Side-chain swaps in a nanobody against a transglycosylase SLT domain

The target is a transglycosylase SLT domain-containing protein from Gammaproteobacteria: MRKHFQAFLSVALTLTLSGHAIADIDNCFMEAAGRYKVPAKLLKAIALVESNNKTDAINGKNSDGSRDYGLMQINSQHLERLQPYRITAPVLVRDPCTNIHVGAWILAENLVTTKGNLWAAVGAYNAGFSTKPKVQKARRKYVAKVRNALQRIGE

The starting binder is a 123-residue nanobody: QVQLQESGGGLVQAGGSLRLTCALSERSFLLVALGWFRQPPGKEREFVASLRLSSGRTHYTDSVKGRFTISRDNAENTLYLQMNSLKTEDTAVYYCAASAIYSGLSEEEYAYWGQGTQVTVSS

Computed backbone of the complex, before any changes:
């Protein structure tokens, strides 16, 4: 009886802490989606494709020498314009909610550039806007990955 | 550029109240938190309260909980700090600040600052 009571309390506390951490990240996706007018499930799908949901992911192997940081794999090309906000590479890695907001902001900028074409904006998140056939292929491949991830996390 | 301007400071007796106002000149796409900090005489600047813009969630340093209330008027782009039951140890220069970093609890996370307003609490 006493052993089951303590096990109940320990399990409840553990689940509460784990559920709270997951709910905090989910809340950040929903807040960023509302703020930047992009779909929350789409942001979650991009995070899954980019980092497998690892908040501390760093990619240093881009052929142009750039790096990608954190949950949404924010490219180092953005660091100069993030600097006035004190958003640095370490912040992008240690603060997943800031990372999500920056990723959502980039996607929203892509939506403006594509005049609301959502899947063109998603493709450009990874491969940019070049009209070269190689880049067009990269965008289509990336969109396919994101569509697949979107189905895996549910409708 | 984001510019912040505090007002409402002054001299007040212990037990009294003041309301500080912070006007923001414009809203940046990346700002996520607004906050109040204070610098007591001869001490380092310290966190007082913060407000997350999207959720309205607030945080307070322990010494002001139950006495101070942070709030905003989104339509007028204005942040407030209502300070009740003031104590002599609340004497400080009060600063409003804005952050694009989600936690909004530490000073180094805030990129934009006002010039400060003096609050003096006399016994």
């Amino acid at each position: 009886m006493r052993k089951h009571f303590q096990a109940f309390l320990s399990v409840a506390l553990t689940l509460t802490l784990s559920g709270h951490a997951i709910a905090d990240i989910d809340n950040c996706f929903m807040e960023a989606a509302g703020r930047y007018k992009v779909p929350a499930k789409l942001l979650k799908a991009i995070a899954l494709v980019e980092s497998n949901n690892k908040t501390d992911a760093i990619n240093g192997k881009n052929s142009d020498g750039s790096r990608d940081y954190g949950l949404m794999q924010i490219n180092s090309q953005h660091l100069e314009r993030l600097q006035p906000y004190r958003i640095t590479a370490p912040v992008l890695v240690r603060d997943p909610c800031t990372n999500i907001h920056v990723g959502a902001w980039i996607l929203a900028e892509n939506l403006v550039t594509t005049k609301g074409n959502l899947w063109a904006a998603v493709g450009a998140y990874n491969a940019g806007f070049s009209t070269k056939p190689k880049v067009q292929k990269a965008r289509r491949k990336y969109v396919a990955k994101v569509r697949n991830a979107l189905q895996r996390i549910g409708e | 550029q984001v510019q912040l301007q505090e007002s409402g400071g002054g001299l007040v007796q212990a037990g009294g109240s003041l309301r500080l106002t912070c006007a923001l000149s414009e809203r940046s796409f990346l700002l996520v938190a607004l906050g109040w900090f204070r610098q007591p005489p001869g001490k380092e600047r310290e966190f007082v309260a913060s407000l997350r813009l999207s959720s309205g969630r607030t945080h307070y340093t322990d010494s002001v909980k139950g006495r101070f209330t942070i709030s905003r008027d989104n339509a007028e782009n204005t942040l407030y700090l209502q300070m009740n039951s003031l104590k002599t140890e609340d004497t400080a220069v009060y600063y409003c600040a804005a952050s694009a970093i989600y936690s909004g609890l530490s000073e180094e996370e805030y990129a934009y600052w006002g010039q400060g307003t003096q609050v003096t609490v006399s016994s």

The site is a largely helical patch of the target that includes E31, R35, Y36, Y85, H101 and W105, bordered by loop residues R86, I87 and D95. The binder meets it mainly with CDR1 and CDR3. Numbering is sequential along each chain, with no antibody scheme applied. Every structure and outcome here is a computed estimate, and none has been measured.

Round 1 makes the swap S28G in CDR1, where serine rests against the target's Y85, hydrogen-bonds to it, and makes a backbone hydrogen bond to the target's R35. Predicted binding is essentially unchanged, so the start remains the running best. Glycine keeps only the backbone bond, suggesting that the serine side chain adds little.

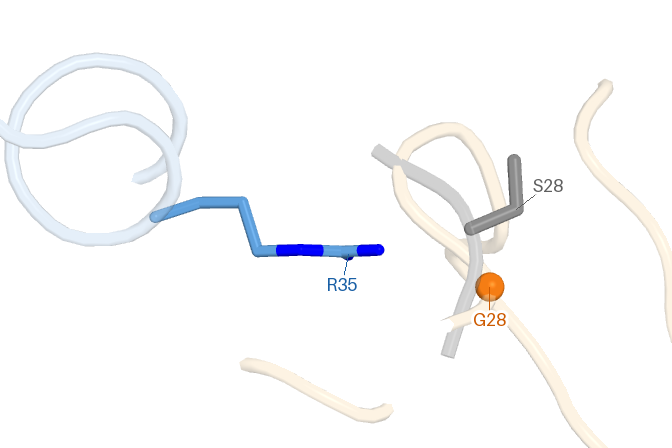
S28G near the target's R35, with the old binder laid onto the new pose, the old side chain gray, the new one orange and target residues blue. Each close-up shows one of several predicted models, with close polar atoms joined by dashes; only those that persist from model to model count as bonds in the text.

Round 2 tries E107S at a CDR3 position with no lasting hold on the target. Carrying it, the binder is predicted to bind like the running best, which stays. Serine makes no stable contact either, so this charge seems dispensable.

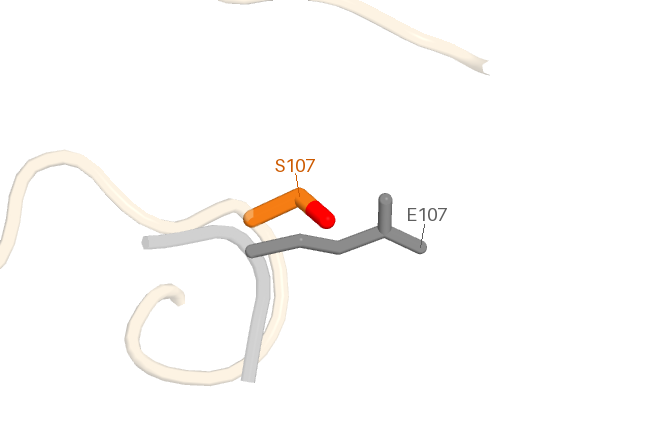
E107S, with no target residue close enough to draw.

Round 3 combines F29A, L30P and S55A. The binder's F29 makes backbone hydrogen bonds to the target's R35 and Y36, L30 lies against the target's Y85 and W105, and S55 in CDR2 grazes the target's E31. The computed verdict is a large loss, and the set is dropped. No reliable binding arrangement emerges. Proline may distort CDR1 while removing leucine's hydrophobic contact, but no swap is isolated.

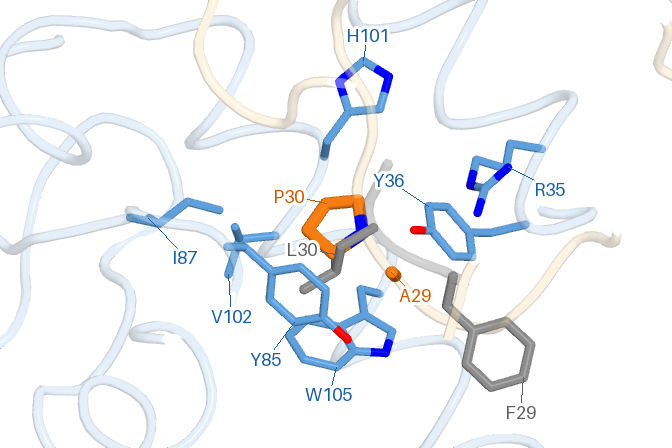
L30P and F29A near the target's R35, Y36, Y85 and W105.

Round 4 tries Y112N in CDR3, where tyrosine leans on the target's Y85. Predicted affinity is compromised, and the swap is set aside. Asparagine loses the contact, probably because a short polar amide covers an aromatic ring poorly.

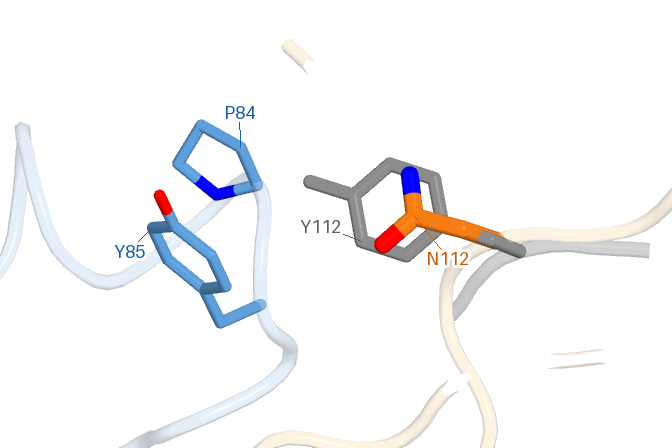
Y112N beside the target's P84 and Y85.

Round 5 combines L30I, Y110F and Y112V. The binder's L30 meets the target's Y85 and W105, Y110 brushes its R86, and Y112 meets its Y85. The modelled change in binding is negligible, and the start stands. All those contacts persist, and isoleucine also reaches the target's L82. Alongside round 4, this suggests that position 112 needs nonpolar surface more than a ring.

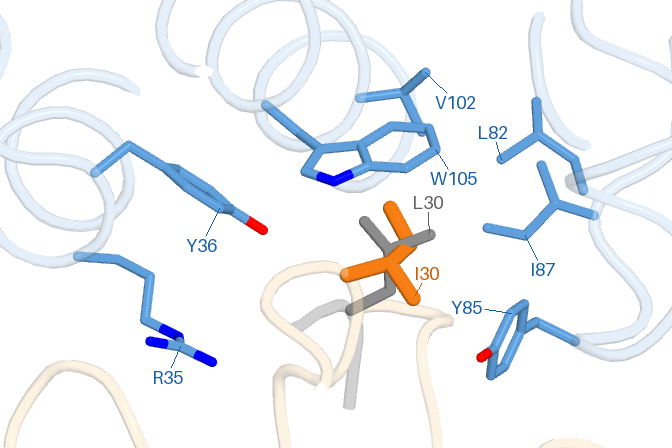
L30I among the target's L82, Y85 and W105.

Round 6 tries I101T in CDR3, where isoleucine nestles against the target's R86 and V91. With it, the binder is expected to bind far worse than the running best, so isoleucine stays. The complex cannot be placed with confidence. Threonine is branched too, but smaller and polar, and probably fits poorly against valine and the aliphatic stem of arginine.

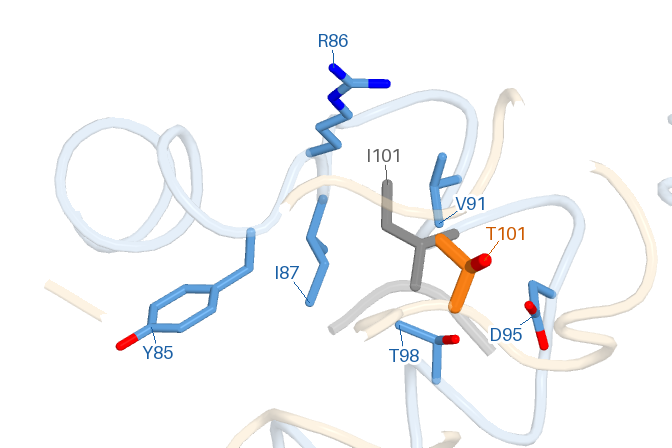
I101T near the target's R86, I87 and V91.

Round 7 tries Y110Q, replacing a CDR3 tyrosine that only skims the target's R86. The predicted verdict is a gain, making this the running best. Glutamine skims R86 too, while the binder's Y102 loses its backbone bond to the target's D95 and its A111 loses contact with R86. These contacts do not explain the gain.

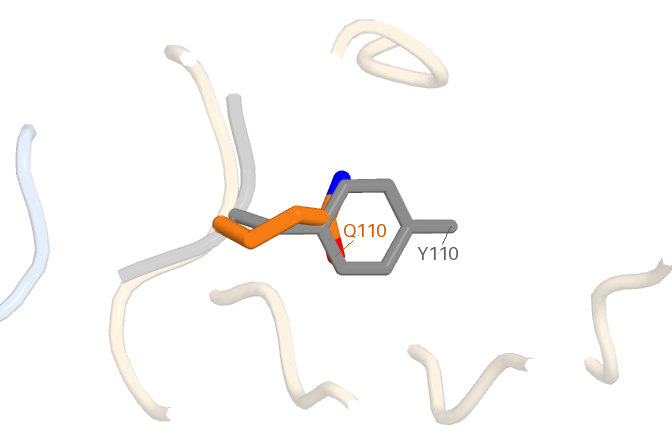
Y110Q, with no target residue near enough to show.

Round 8 tries A100V in CDR3, where alanine tucks against the target's Y85 and I87. Computed affinity is severely compromised, and alanine is retained. No convincing bound structure forms, plausibly because the space fits a methyl group and valine's branches crowd it.

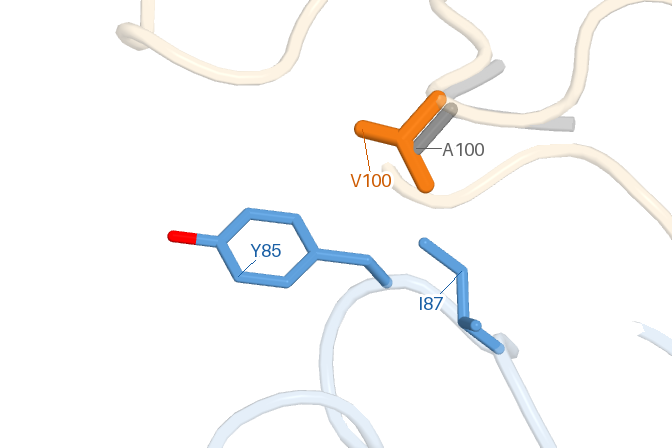
A100V beside the target's Y85 and I87.

Round 9 combines R57S, E109Y and Q110Y. The binder's R57 in CDR2 has no persistent target contact, E109 forms a salt bridge with the target's R94, and Q110 grazes its R86. Predicted binding decreases, so none is kept. Position 57 stays uninvolved, the salt bridge disappears, Y110 grazes R86, and the binder's A111 regains that arginine. Undoing round 7 could account for the decline, though the lost bridge may contribute.

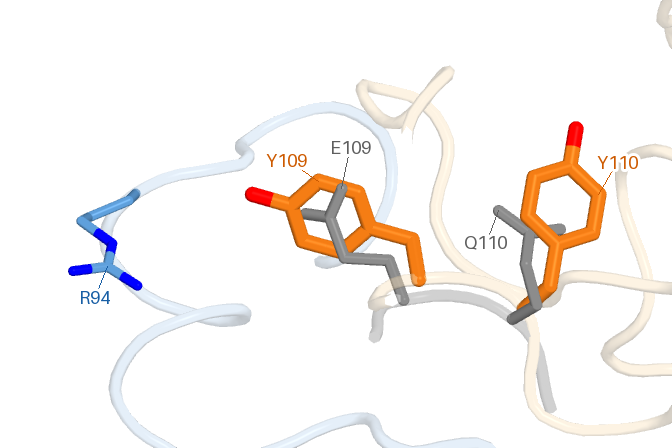
E109Y and Q110Y with the target's R94.

Round 10 combines V32H, S55H and Y102I. The binder's V32 touches the target's H101, and S55 brushes its E31. The binder's Y102 in CDR3 lies against the target's C28, C97 and H101, hydrogen-bonding to E31 and, through the backbone, T98. Carrying these swaps, the binder is predicted to bind worse than the running best, which holds. H32 adds a hydrogen bond to the target's R35 and contact with Y36, while H55 remains marginal. I102 stays against the target's C97, T98 and H101 but loses C28 and E31. Losing tyrosine's reach is a plausible cause, though not isolated here.

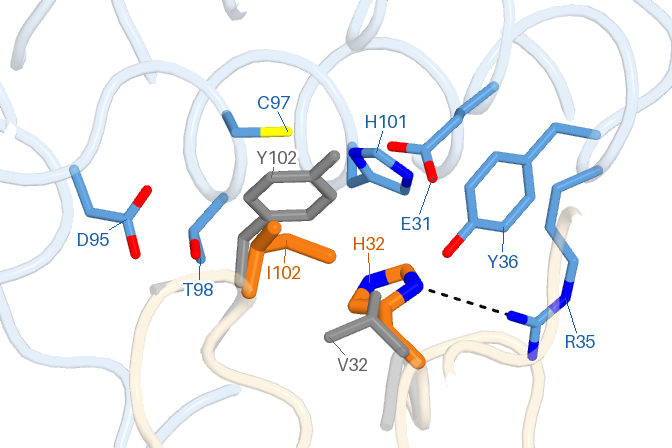
Y102I and V32H near the target's E31, R35, Y36, C97, T98 and H101.

Round 11 tries I101D, again replacing the isoleucine against the target's R86 and V91. The modelled verdict is a heavy loss, and the swap is discarded. No dependable complex appears, despite the nearby positive arginine. As with threonine, the likely problem is a polar group where hydrophobic bulk is needed.

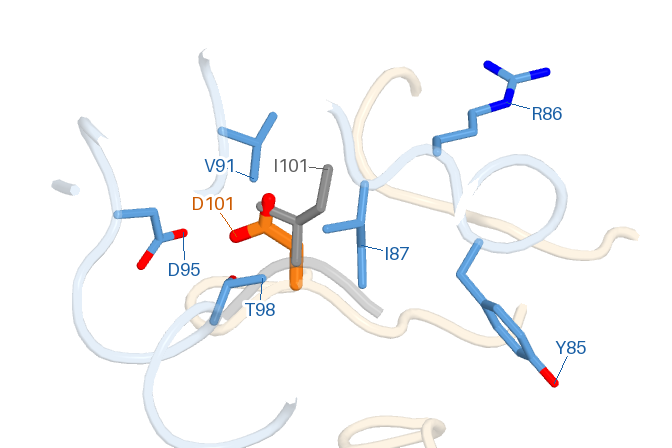
I101D near the target's R86, V91 and D95.

Round 12 tries F29P in CDR1, where phenylalanine makes backbone hydrogen bonds to the target's R35 and Y36. Predicted affinity is improved, and this becomes the running best. Proline only lightly touches the target's R35, Y85 and W105, while the binder's Y102 recovers its backbone bond to the target's D95. Proline restricts the backbone, so it may hold CDR1 in a favorable shape.

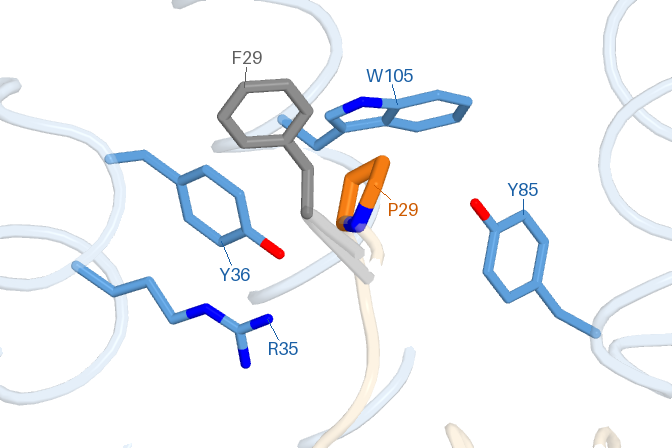
F29P among the target's R35, Y36, Y85 and W105.

Round 13 combines S28W, S55R and Y102Q. The binder's S28 bonds to the target's R35 and Y85, and S55 grazes its E31. The binder's Y102 lies against the target's C28, C97 and H101 and bonds to E31, D95 and T98. Computed binding falls sharply, and the set is rejected. W28 rests on the target's Y85 without serine's bonds, and R55 forms a salt bridge with E31. Q102 hydrogen-bonds to the target's H101 but loses C28, E31 and D95, and the binder's E109 loses its salt bridge. The new polar contacts apparently cannot compensate, though blame cannot be assigned to one swap.

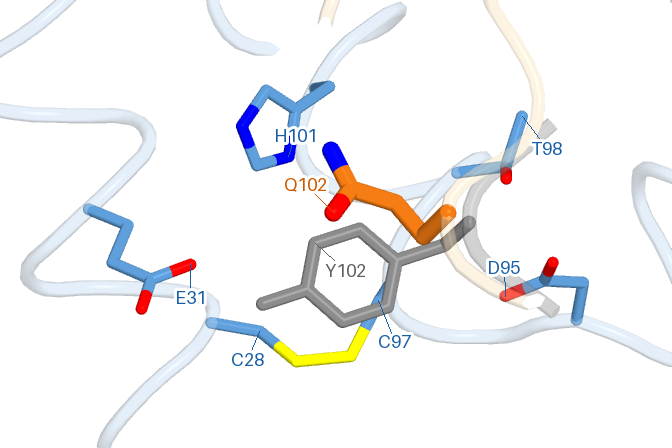
Y102Q among the target's C28, E31, D95, C97, T98 and H101.

Round 14 combines L31I, A100G and S103G. The binder's L31 makes a backbone bond to the target's R35, A100 sits against its Y85 and I87, and S103 bonds to its D95 through both backbone and side chain. With these, the binder is expected to bind far worse than the running best, and they are dropped. No trustworthy pose results. The glycines remove a methyl and a hydroxyl and may loosen CDR3, but L31I could also contribute.

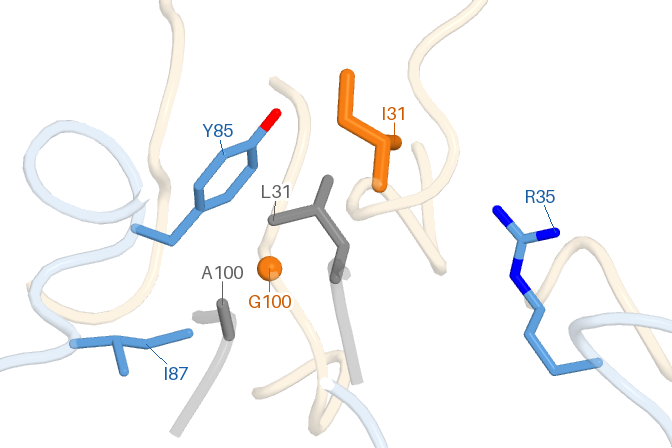
A100G and L31I near the target's R35, Y85 and I87.

Round 15 tries Y102R alone, replacing the tyrosine that lies against the target's C28, C97 and H101 and bonds to E31, D95 and T98. The predicted verdict is a large loss, so tyrosine stays. Arginine forms a salt bridge with the target's E31 but otherwise keeps only C97. The binder's S103 loses its bonds to the target's D95, and E109 loses its salt bridge. The ring probably fills this site and steadies CDR3 in a way that a flexible charged chain cannot.

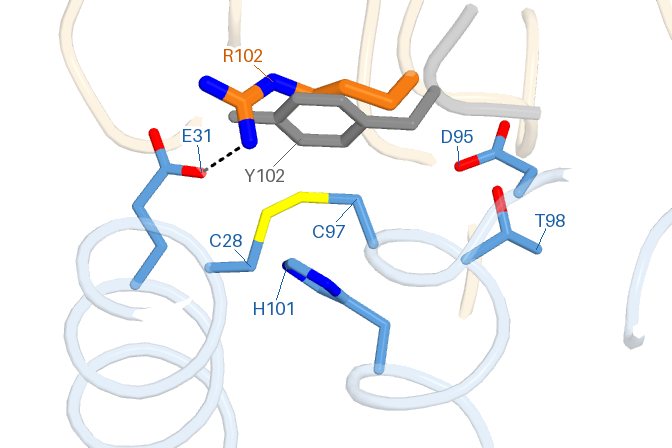
Y102R among the target's C28, E31, D95, C97, T98 and H101.

Round 16 combines S28G, V32A and E109D. The binder's S28 bonds to the target's R35 and Y85, V32 now only brushes its R35 and H101, and E109 pairs with its R94. Modelled affinity is improved, and all three enter the running best. G28 skims the target's R35 and Y85, A32 has no stable contact, and D109 grazes R86 with the R94 bridge gone. The binder's L31 gains the target's Y85, and its R52 forms a salt bridge with the target's E31 as Y102 gives up its bond there and settles against T98. Smaller side chains may let the loops reseat. S28G alone was neutral in an earlier background, and no single swap earns the credit.

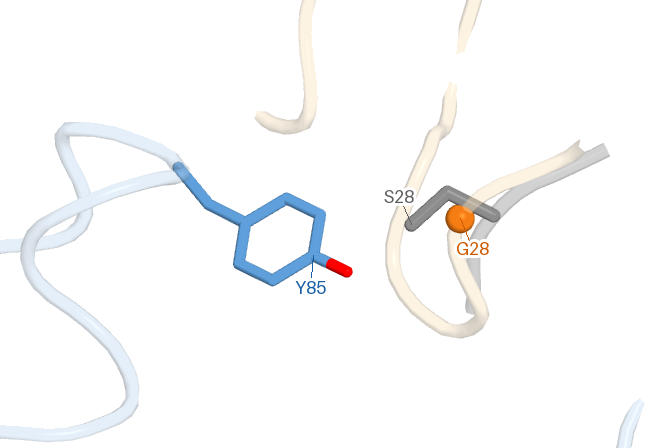
S28G beside the target's Y85.

Round 17 tries P29M. In the running best, this proline lies against the target's Y85 and makes backbone bonds to R35 and Y36. Predicted binding decreases, so proline is kept. Methionine preserves the bonds but trades Y85 for the target's W105. Like the original phenylalanine, it lacks proline's backbone constraint, which may be what matters.

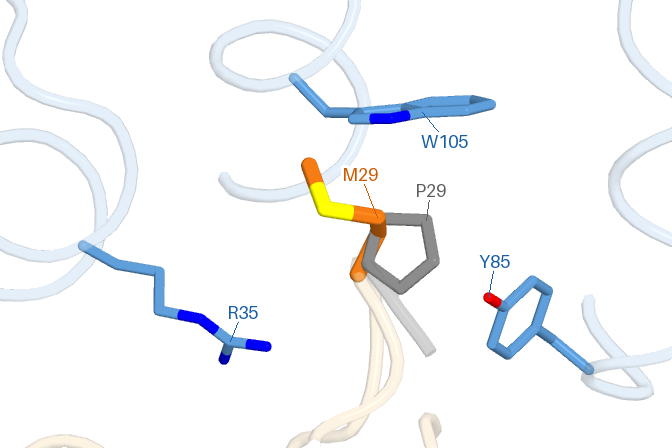
P29M near the target's R35, Y85 and W105.

The best design overall comes from round 16 and carries S28G, F29P, V32A, E109D and Y110Q. It is predicted to bind far better than the start, with a confidently modelled interface: QVQLQESGGGLVQAGGSLRLTCALSERGPLLAALGWFRQPPGKEREFVASLRLSSGRTHYTDSVKGRFTISRDNAENTLYLQMNSLKTEDTAVYYCAASAIYSGLSEEDQAYWGQGTQVTVSS

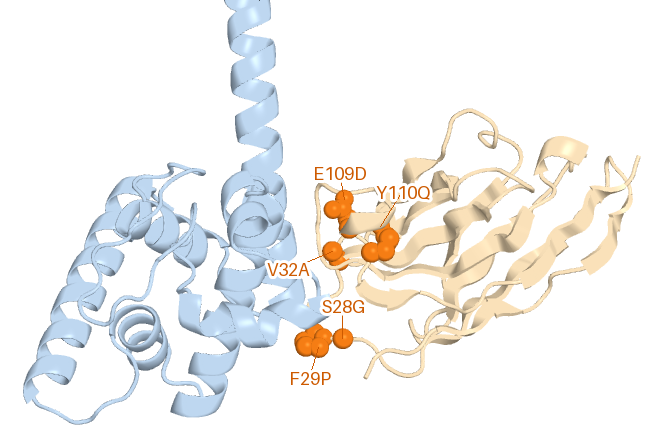
The whole final complex, with the target pale blue, the binder pale orange and side chains that differ from the start as orange spheres.

For this target, the predictions favor a closely fitted CDR3. That means a small alanine at binder position 100 against the target's Y85 and I87, hydrophobic isoleucine at 101 against its R86 and V91, and tyrosine at 102 against its C97, T98 and H101. The binder's S103 bonds to the target's D95 and is worth retaining, although it was never changed alone. Binder position 112 appears to want nonpolar surface against the target's Y85, and 110 does better with glutamine than tyrosine.

In CDR1, the predictions favor proline at 29, an aliphatic side chain at 30 against the target's Y85 and W105, and backbone bonds to its R35 and Y36. Small residues at binder positions 28 and 32 and aspartate at 109 are supported as a group, with the binder's R52 pairing with the target's E31. The swaps to avoid are those that add bulk at 100, put polarity at 101 or 112, or give up the ring at 102, even in exchange for a salt bridge.